Nanobody Design Against an RNA-Binding Protein from Sulfolobaceae

The target is an RNA-binding protein from Sulfolobaceae, possibly a single domain of it, and the binder is a nanobody (VHH). All structures here are computed, not measured, so read every effect on binding as a prediction drawn from those models.

Target sequence: MSLRTKGIDAYGHMGWFTVHCRICNRSLRIGIDVVYKCPKCEKKYNAYFCEADKRTLKGKCPYCGSDLVPVI

Starting design: QVQLVESGGGLVQAGGSLRLSCAASGSISSIPFTGWYRQAPGKERELVAAIRLEDGTEYYADSVKGRFTISRDNAKNTVYLQMNSLKPEDTAVYYCAALSFDSPYNYWGQGTQVTVSS

Here is the predicted structure of the unmutated complex.
Amino acid sequence: MSLRTKGIDAYGHMGWFTVHCRICNRSLRIGIDVVYKCPKCEKKYNAYFCEADKRTLKGKCPYCGSDLVPVI
Amino acid sequence: QVQLVESGGGLVQAGGSLRLSCAASGSISSIPFTGWYRQAPGKERELVAAIRLEDGTEYYADSVKGRFTISRDNAKNTVYLQMNSLKPEDTAVYYCAALSFDSPYNYWGQGTQVTVSS
């Protein structure tokens, strides 16, 4: 299941997405907000994380323990 | 396939202690991560403490480090939050939630009110 939504950012750029933080369910706009992901769990669990929860998790994925990486 | 039931909330004076319980039933072996969240009126829900069940790693928000302790009792399938040195700003509804290997959705309890008076 994917919660991605495509749209246009404040600068008119096409291609950003909306995902939800796996921890707090906050909406995150890929390409606009600071977003982290688990590379191993991204597709299976929609494993995206906001900056605050990434910090609380000490940068580790709650599913597999791998390092969270920024989404560019 | 997982049910979570919280208990232990209540009214307590500042400086006091409470212990919250989160009893889990169902497919608990598929849960890698259980956490306590809180939501005060008008604020977004925040992760307070969590435990990764695979290796027992504990996580704490900076606002509760040194005051709150998460633990688990595998025989009872229960995760606890010991809250010490409580402050009025800890007043919130506390929710237990779990991630699952079987679903991209979180499982949530009903919430338990914690009120800390000065």

Residues are numbered sequentially along each chain, not by an antibody scheme. The starting design meets the target with all three binding loops (CDRs) and part of its framework. In CDR1, P32 rests on target Y63, and F33 lies against target I23, L57 and P62. In CDR2, R52 hydrogen-bonds to the backbone of target C64, while Y59 covers the helical target residues T56 and L57. CDR3 reaches target M1, R22, Y45, P62 and Y63. From the framework, Y37 and L47 meet target I23, and E44 forms a salt bridge with target R26.

Each variant is built on the working design, the best so far, and compared with it. All mutations are in the binder.

1. What's the effect of F101→Y on binding to the target? Prediction: Neutral. In CDR3, F101 leans on target Y63 and hydrogen-bonds through its backbone to target Y45. Tyrosine keeps both contacts and adds a hydrogen bond to the Y63 backbone. That bond brings no clear benefit, perhaps because a polar group must give up water to form it. The starting design remains the working design.

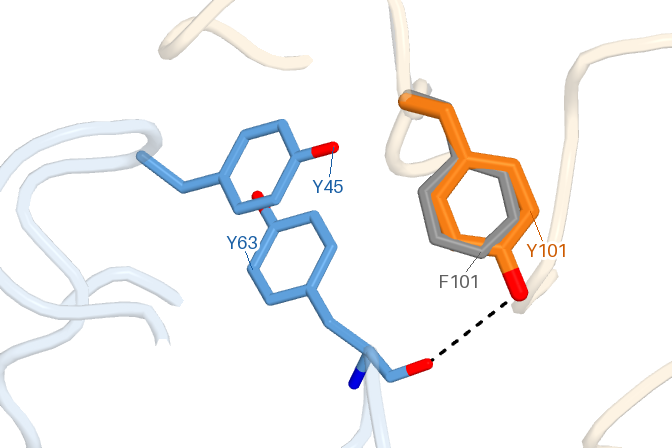
F101→Y beside target Y45 and Y63, with the old side chain gray, the new one orange and target residues blue, as in all the close-ups. The close-ups each come from a single predicted structure, whose polar contacts are dashed; a bond that most other predictions lack is treated as absent in the text.

2. True or false: Y59→L with L99→A would boost the binder's affinity for the target. Prediction: False; modeled affinity falls sharply. Y59 in CDR2 covers target T56 and L57, and L99 in CDR3 sits against target R22, P62 and Y63. The variant cannot be placed reliably on the target. Both replacements are smaller and plausibly leave gaps, though the pair cannot show which matters more. Neither is kept.

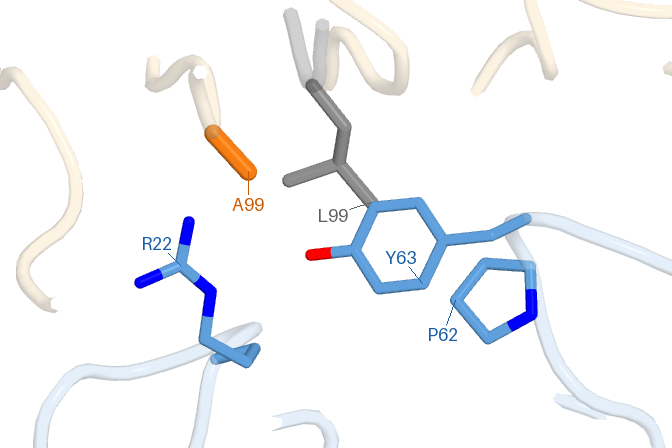
L99→A, shown with target R22, P62 and Y63.

3. Say we engineer R52→L and P104→A into the binder. Gain, loss, or no real change in binding? Prediction: A large loss. Leucine has no side-chain donor to replace the hydrogen bond from R52 to the backbone of target C64. P104 in CDR3 rests on target Y45 and makes a backbone hydrogen bond to target R22, an arrangement that the more flexible alanine may hold less well. No dependable pose emerges, and either change could be responsible. Both are dropped.

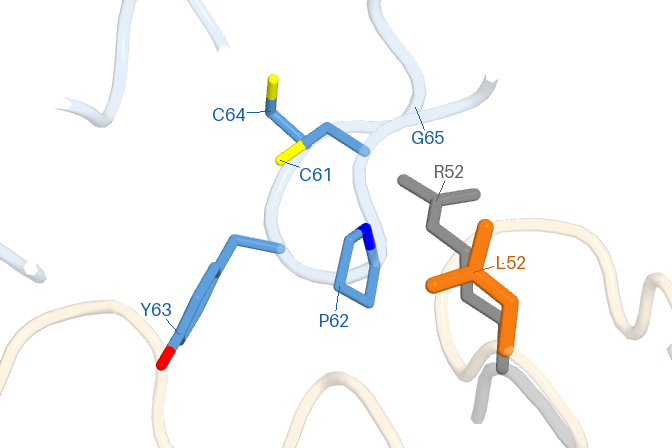
R52→L, with the variant overlaid on the earlier design's pose, near target C61 through G65.

4. What would you expect if F33→L were applied to the binder? Prediction: Expect weaker binding. The F33 ring in CDR1 spans target I23, L57 and P62, three nonpolar residues from separate stretches of the chain. Leucine is also nonpolar but smaller, and with these neighbors it may not fill the space as well. The variant's position is too uncertain to confirm that. The working design keeps F33.

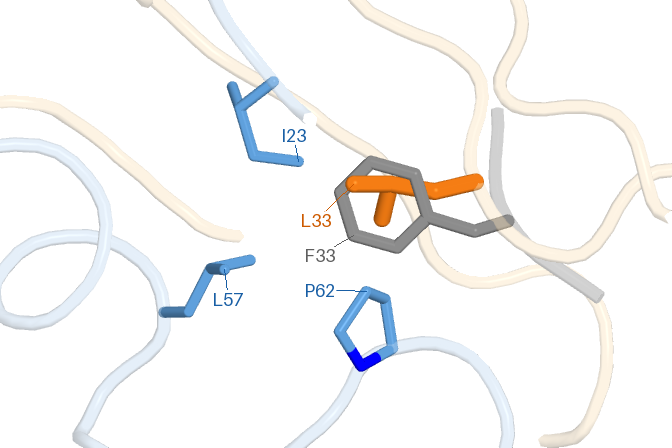
F33→L among target I23, L57 and P62.

5. Would F33→L, R52→K, E58→D and Y105→L together strengthen how the binder grips the target? Prediction: No, the modeled grip is far weaker. Besides shrinking F33 again, this swaps the arginine that bonds to target C64 for lysine, which keeps the charge but offers fewer hydrogen-bonding options. Binder E58 has no consistent contact, and Y105 touches target M1. Without a trustworthy pose, the blame cannot be divided, and the set is discarded.

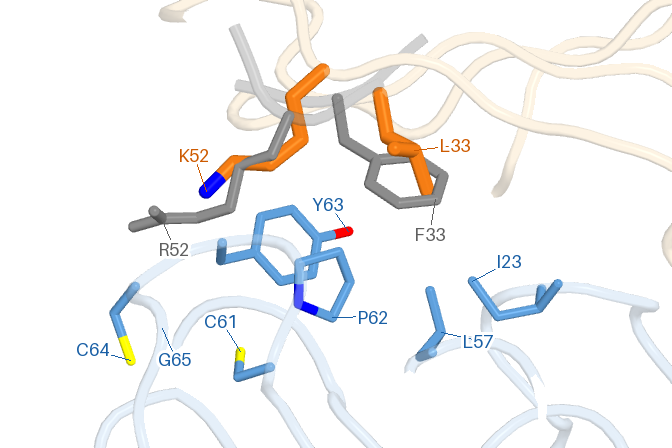
F33→L and R52→K, shown with target I23, L57 and C61 through G65.

6. What does P32→V do to binding? Prediction: Positive. Valine keeps this CDR1 position against target Y63, and binder R52 gains a hydrogen bond to the backbone of target P62. Valine supplies a branched nonpolar surface for the aromatic ring without proline's backbone constraint, so it may let the neighboring loops settle more favorably. P32→V enters the working design.

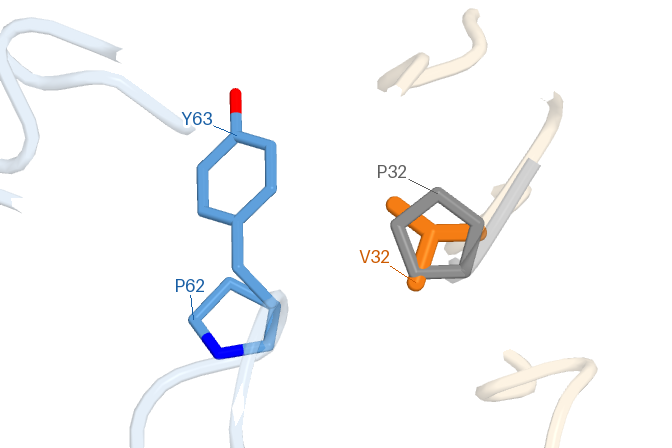
P32→V next to target P62 and Y63.

7. True or false: Y59→L with F101→Y would raise affinity for the target. Prediction: False; computed affinity drops steeply. In the working design, Y59 lies over target T56 and L57, while F101 touches both target Y45 and Y63. The variant has no well-defined placement. Losing the ring at 59 is one suspect, but the added hydroxyl at 101 could contribute too. The working design is unchanged.

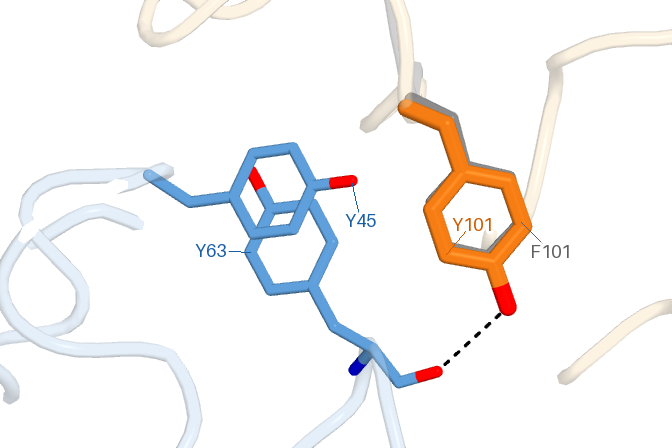
F101→Y, shown with target Y45 and Y63.

8. Say we introduce Y59→L alone. Gain, loss, or no real change? Prediction: Loss. Tyrosine covers target T56 and L57, whereas leucine keeps L57, lets go of T56 and touches target K58 instead. The likely lesson is that this end of the target helix suits a broad, flat ring better than a shorter, branched side chain. Y59 stays.

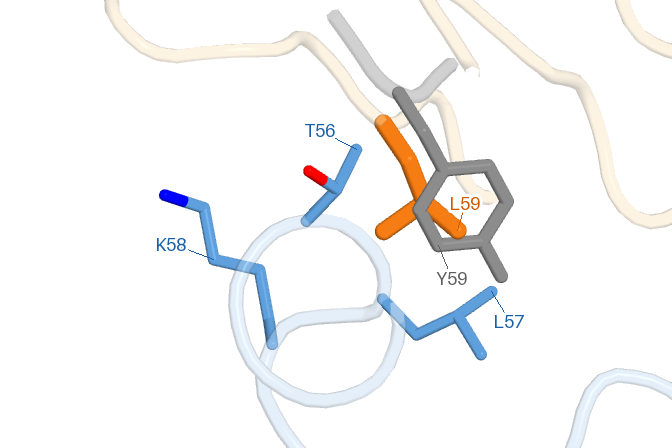
Y59→L against target T56, L57 and K58.

9. What would you expect from Y105→D? Prediction: Expect roughly unchanged binding. In the working design, this CDR3 tyrosine only grazes target R22, and aspartate does the same. A negative charge near an arginine might seem attractive, but no salt bridge appears. Since so different a side chain is tolerated, this one probably contributes little directly. The mutation is not adopted here.

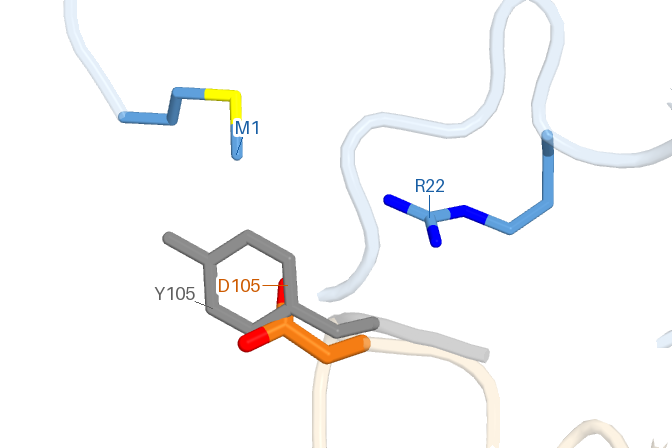
Y105→D, shown with target M1 and R22.

10. Would Y105→D with N106→T strengthen the binder's grip? Prediction: Yes, modeled binding is stronger. Position 105 still just brushes target R22. N106 in CDR3 hydrogen-bonds to both the backbone and the side chain of R22, and threonine retains only the side-chain bond, so the contacts do not explain the gain. Because Y105→D alone is neutral, N106→T appears to make the difference, at least alongside D105. Both are carried forward.

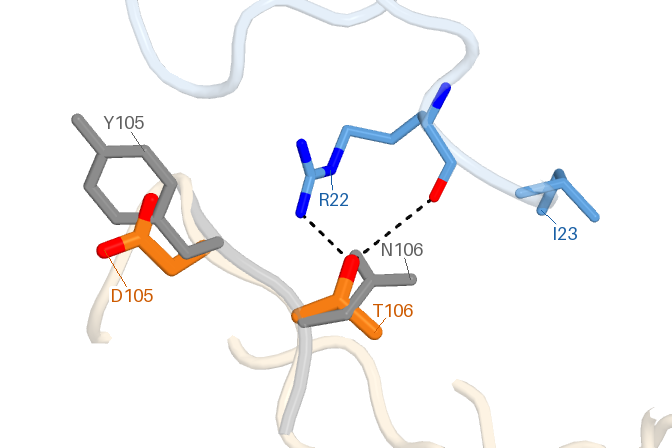
N106→T and Y105→D near target R22 and I23.

11. What's the effect of L99→S on binding? Prediction: Negative, and strongly so. L99 now nestles against target P62 and Y63, whose rings make good partners for a nonpolar side chain. Serine is small and polar, and the variant finds no convincing pose. This single change suggests that leucine's bulk and nonpolar surface help anchor CDR3. L99 is retained.

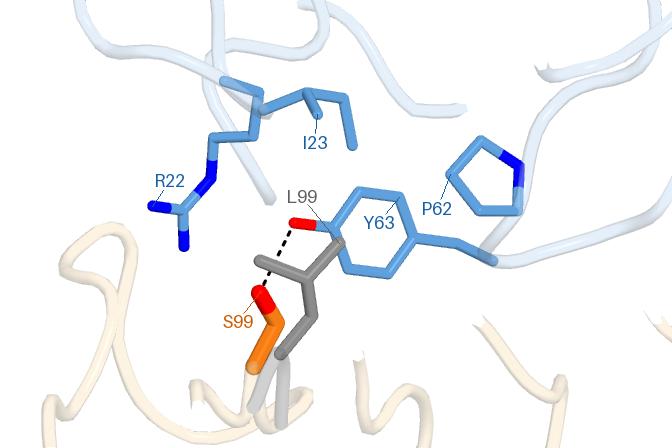
L99→S, shown with target R22, I23, P62 and Y63.

12. True or false: F101→Y would boost the affinity of the current working design. Prediction: False; modeled affinity goes down. F101 lies against target Y45 and Y63. Tyrosine keeps the backbone hydrogen bond to Y45 but loses the close fit with both rings, and this time forms no bond to Y63. The same mutation is neutral in variant 1, so its effect seems to depend on the surrounding residues. F101 stays.

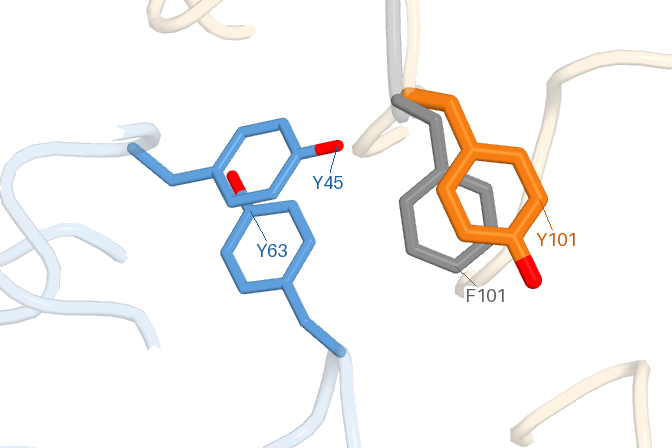
F101→Y near target Y45 and Y63.

13. Say we engineer in F33→M, E54→D, Y59→V and L99→P. Gain, loss, or no real change? Prediction: A heavy loss. Three of these alter the nonpolar contacts with target I23, T56, L57, P62 and Y63, removing two aromatic rings and putting a backbone-restricting proline into CDR3. E54 in CDR2 only skims target Y63. The modeled placement is unreliable, so no single culprit can be named. None is kept.

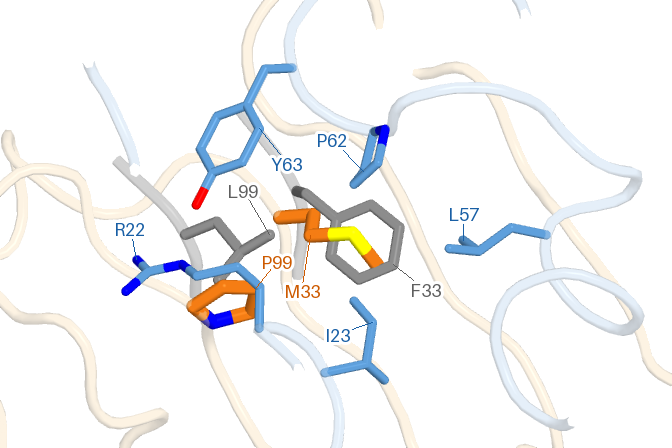
F33→M and L99→P, shown with target R22, I23, L57, P62 and Y63.

14. What would you expect from R52→I, L99→I, S100→R and P104→I together? Prediction: Expect much weaker binding. R52 now rests on target P62 and hydrogen-bonds to the backbone of P62 and Y63, bonds an isoleucine side chain cannot make. The other changes reshape CDR3 where it meets target R22, Y45, P62 and Y63, with a bulky arginine replacing the lightly touching S100. Lost bonds or crowding could explain why no clear pose results. The variant is set aside.

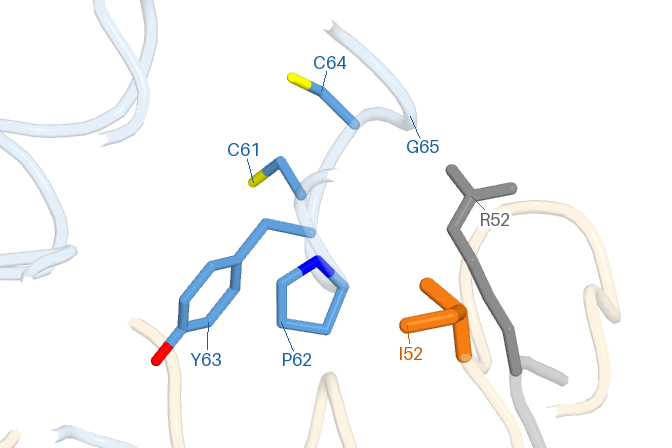
R52→I beside target C61 through G65.

15. Would F33→W, R52→E, S103→I and P104→I tighten the binder's grip? Prediction: No, the computed grip weakens greatly. Tryptophan needs more room among target I23, L57 and P62. Glutamate brings a negative charge, and no donor, toward the target backbone oxygens that R52 bonds with. Two isoleucines add bulk by target Y45, which S103 grazes and P104 rests on. Any of these may contribute, since the pose is unresolved. All are dropped.

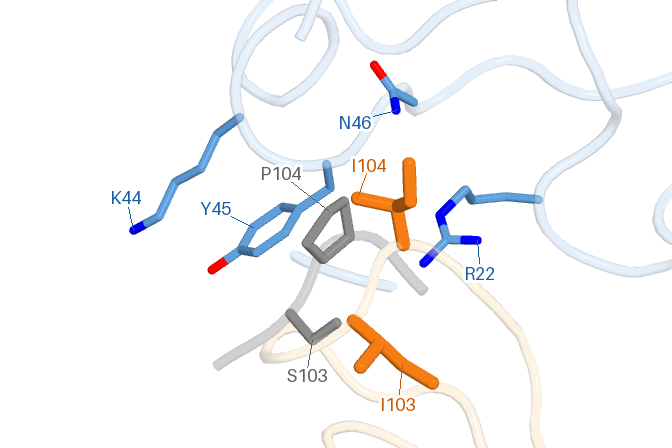
P104→I and S103→I, shown with target R22, K44, Y45 and N46.

16. How do V32→P, D55→S, F101→Y and T106→Q together affect binding? Prediction: Negative, by a wide margin. Proline still touches target Y63, but binder R52 loses its bond to the target P62 backbone, mirroring variant 6. Y101 trades close contact with the Y63 ring for a bond to its backbone. Q106 bonds to the backbone of target R22 and I23 instead of the R22 side chain, and binder position 55 stays clear of the target. Undoing earlier gains at 32 and 106 may outweigh the new bonds. Nothing is adopted.

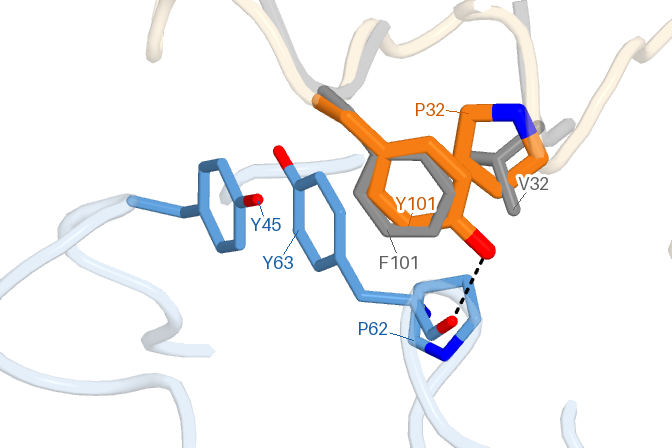
F101→Y and V32→P, shown with target Y45, P62 and Y63.

17. True or false: F33→L, T34→I, L53→A and F101→Y together would boost affinity. Prediction: True, modeled affinity goes up. L33 keeps only target P62, giving up I23 and L57. Y101 stays on target Y63 and bonds to its backbone, retaining only the backbone bond with Y45. Binder positions 34 and 53 make no lasting contact before or after.

Elsewhere, V32 gains target P62, Y59 gains target K58, and the D105 backbone bonds to target R22, while R52 loses its Y63 bond and L99 leaves P62. Neither F33→L nor F101→Y helps alone in earlier variants, so the combination may reseat the loops, but no one mutation can take the credit. All four join the working design.

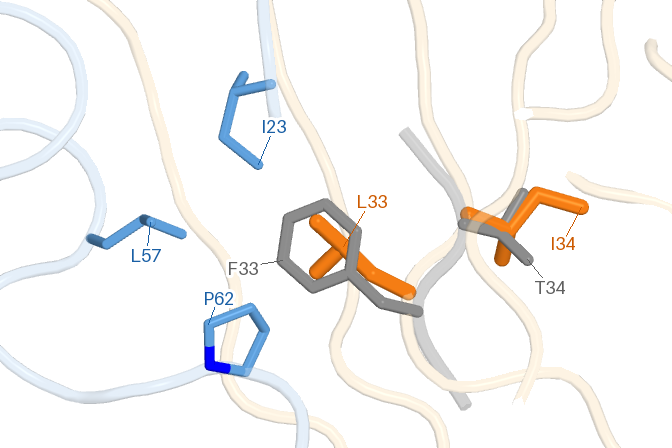
F33→L and T34→I, shown with target I23, L57 and P62.

18. Say we engineer I28→V into the binder. Gain, loss, or no real change? Prediction: No real change. This CDR1 position has no persistent contact with the target as either isoleucine or valine, so trimming one carbon presumably leaves the interface undisturbed. The working design keeps I28.

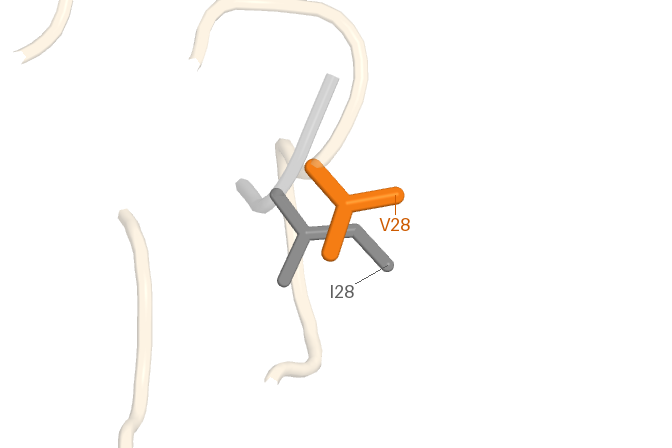
I28→V, with no target residue close enough to be drawn.

The best design overall is variant 17, which carries P32→V, F33→L, T34→I, L53→A, F101→Y, Y105→D and N106→T. It is predicted to bind far better than the starting design, although confidence in its modeled interface is only moderate.

Final design: QVQLVESGGGLVQAGGSLRLSCAASGSISSIVLIGWYRQAPGKERELVAAIRAEDGTEYYADSVKGRFTISRDNAKNTVYLQMNSLKPEDTAVYYCAALSYDSPDTYWGQGTQVTVSS

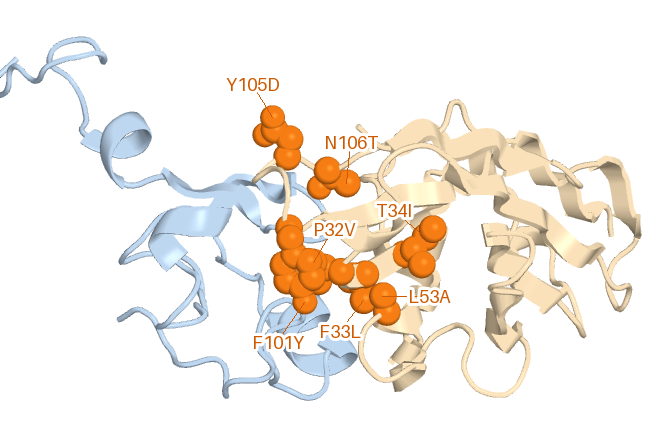
The whole final complex, with the target pale blue, the binder pale orange and side chains that differ from the start as orange spheres.

What does this target want from a binder? The predictions favor nonpolar cover for the target's P62–Y63 loop, supplied by valine at binder position 32, leucine at 99 and an aromatic ring at 101. They also favor tyrosine at 59, spread across target T56, L57 and K58. Framework Y37 and L47 remain against target I23 in the final model, though neither is varied.

Around these contacts, the models favor hydrogen bonds from R52 to the target P62 backbone, from T106 to target R22, and from the CDR3 backbone to target R22 and Y45. Every variant replacing R52 or P104 fares much worse, so both are sensible to keep, although neither is changed alone. Positions 28 and 105 tolerate the single substitutions tried.

The predictions argue against a small or polar residue at 99, loss of the ring at 59, and a return to proline at 32. Leucine at 33 and tyrosine at 101 are favored only together with I34 and A53, so judge such changes in context, and do not assume that an extra hydrogen bond improves a design.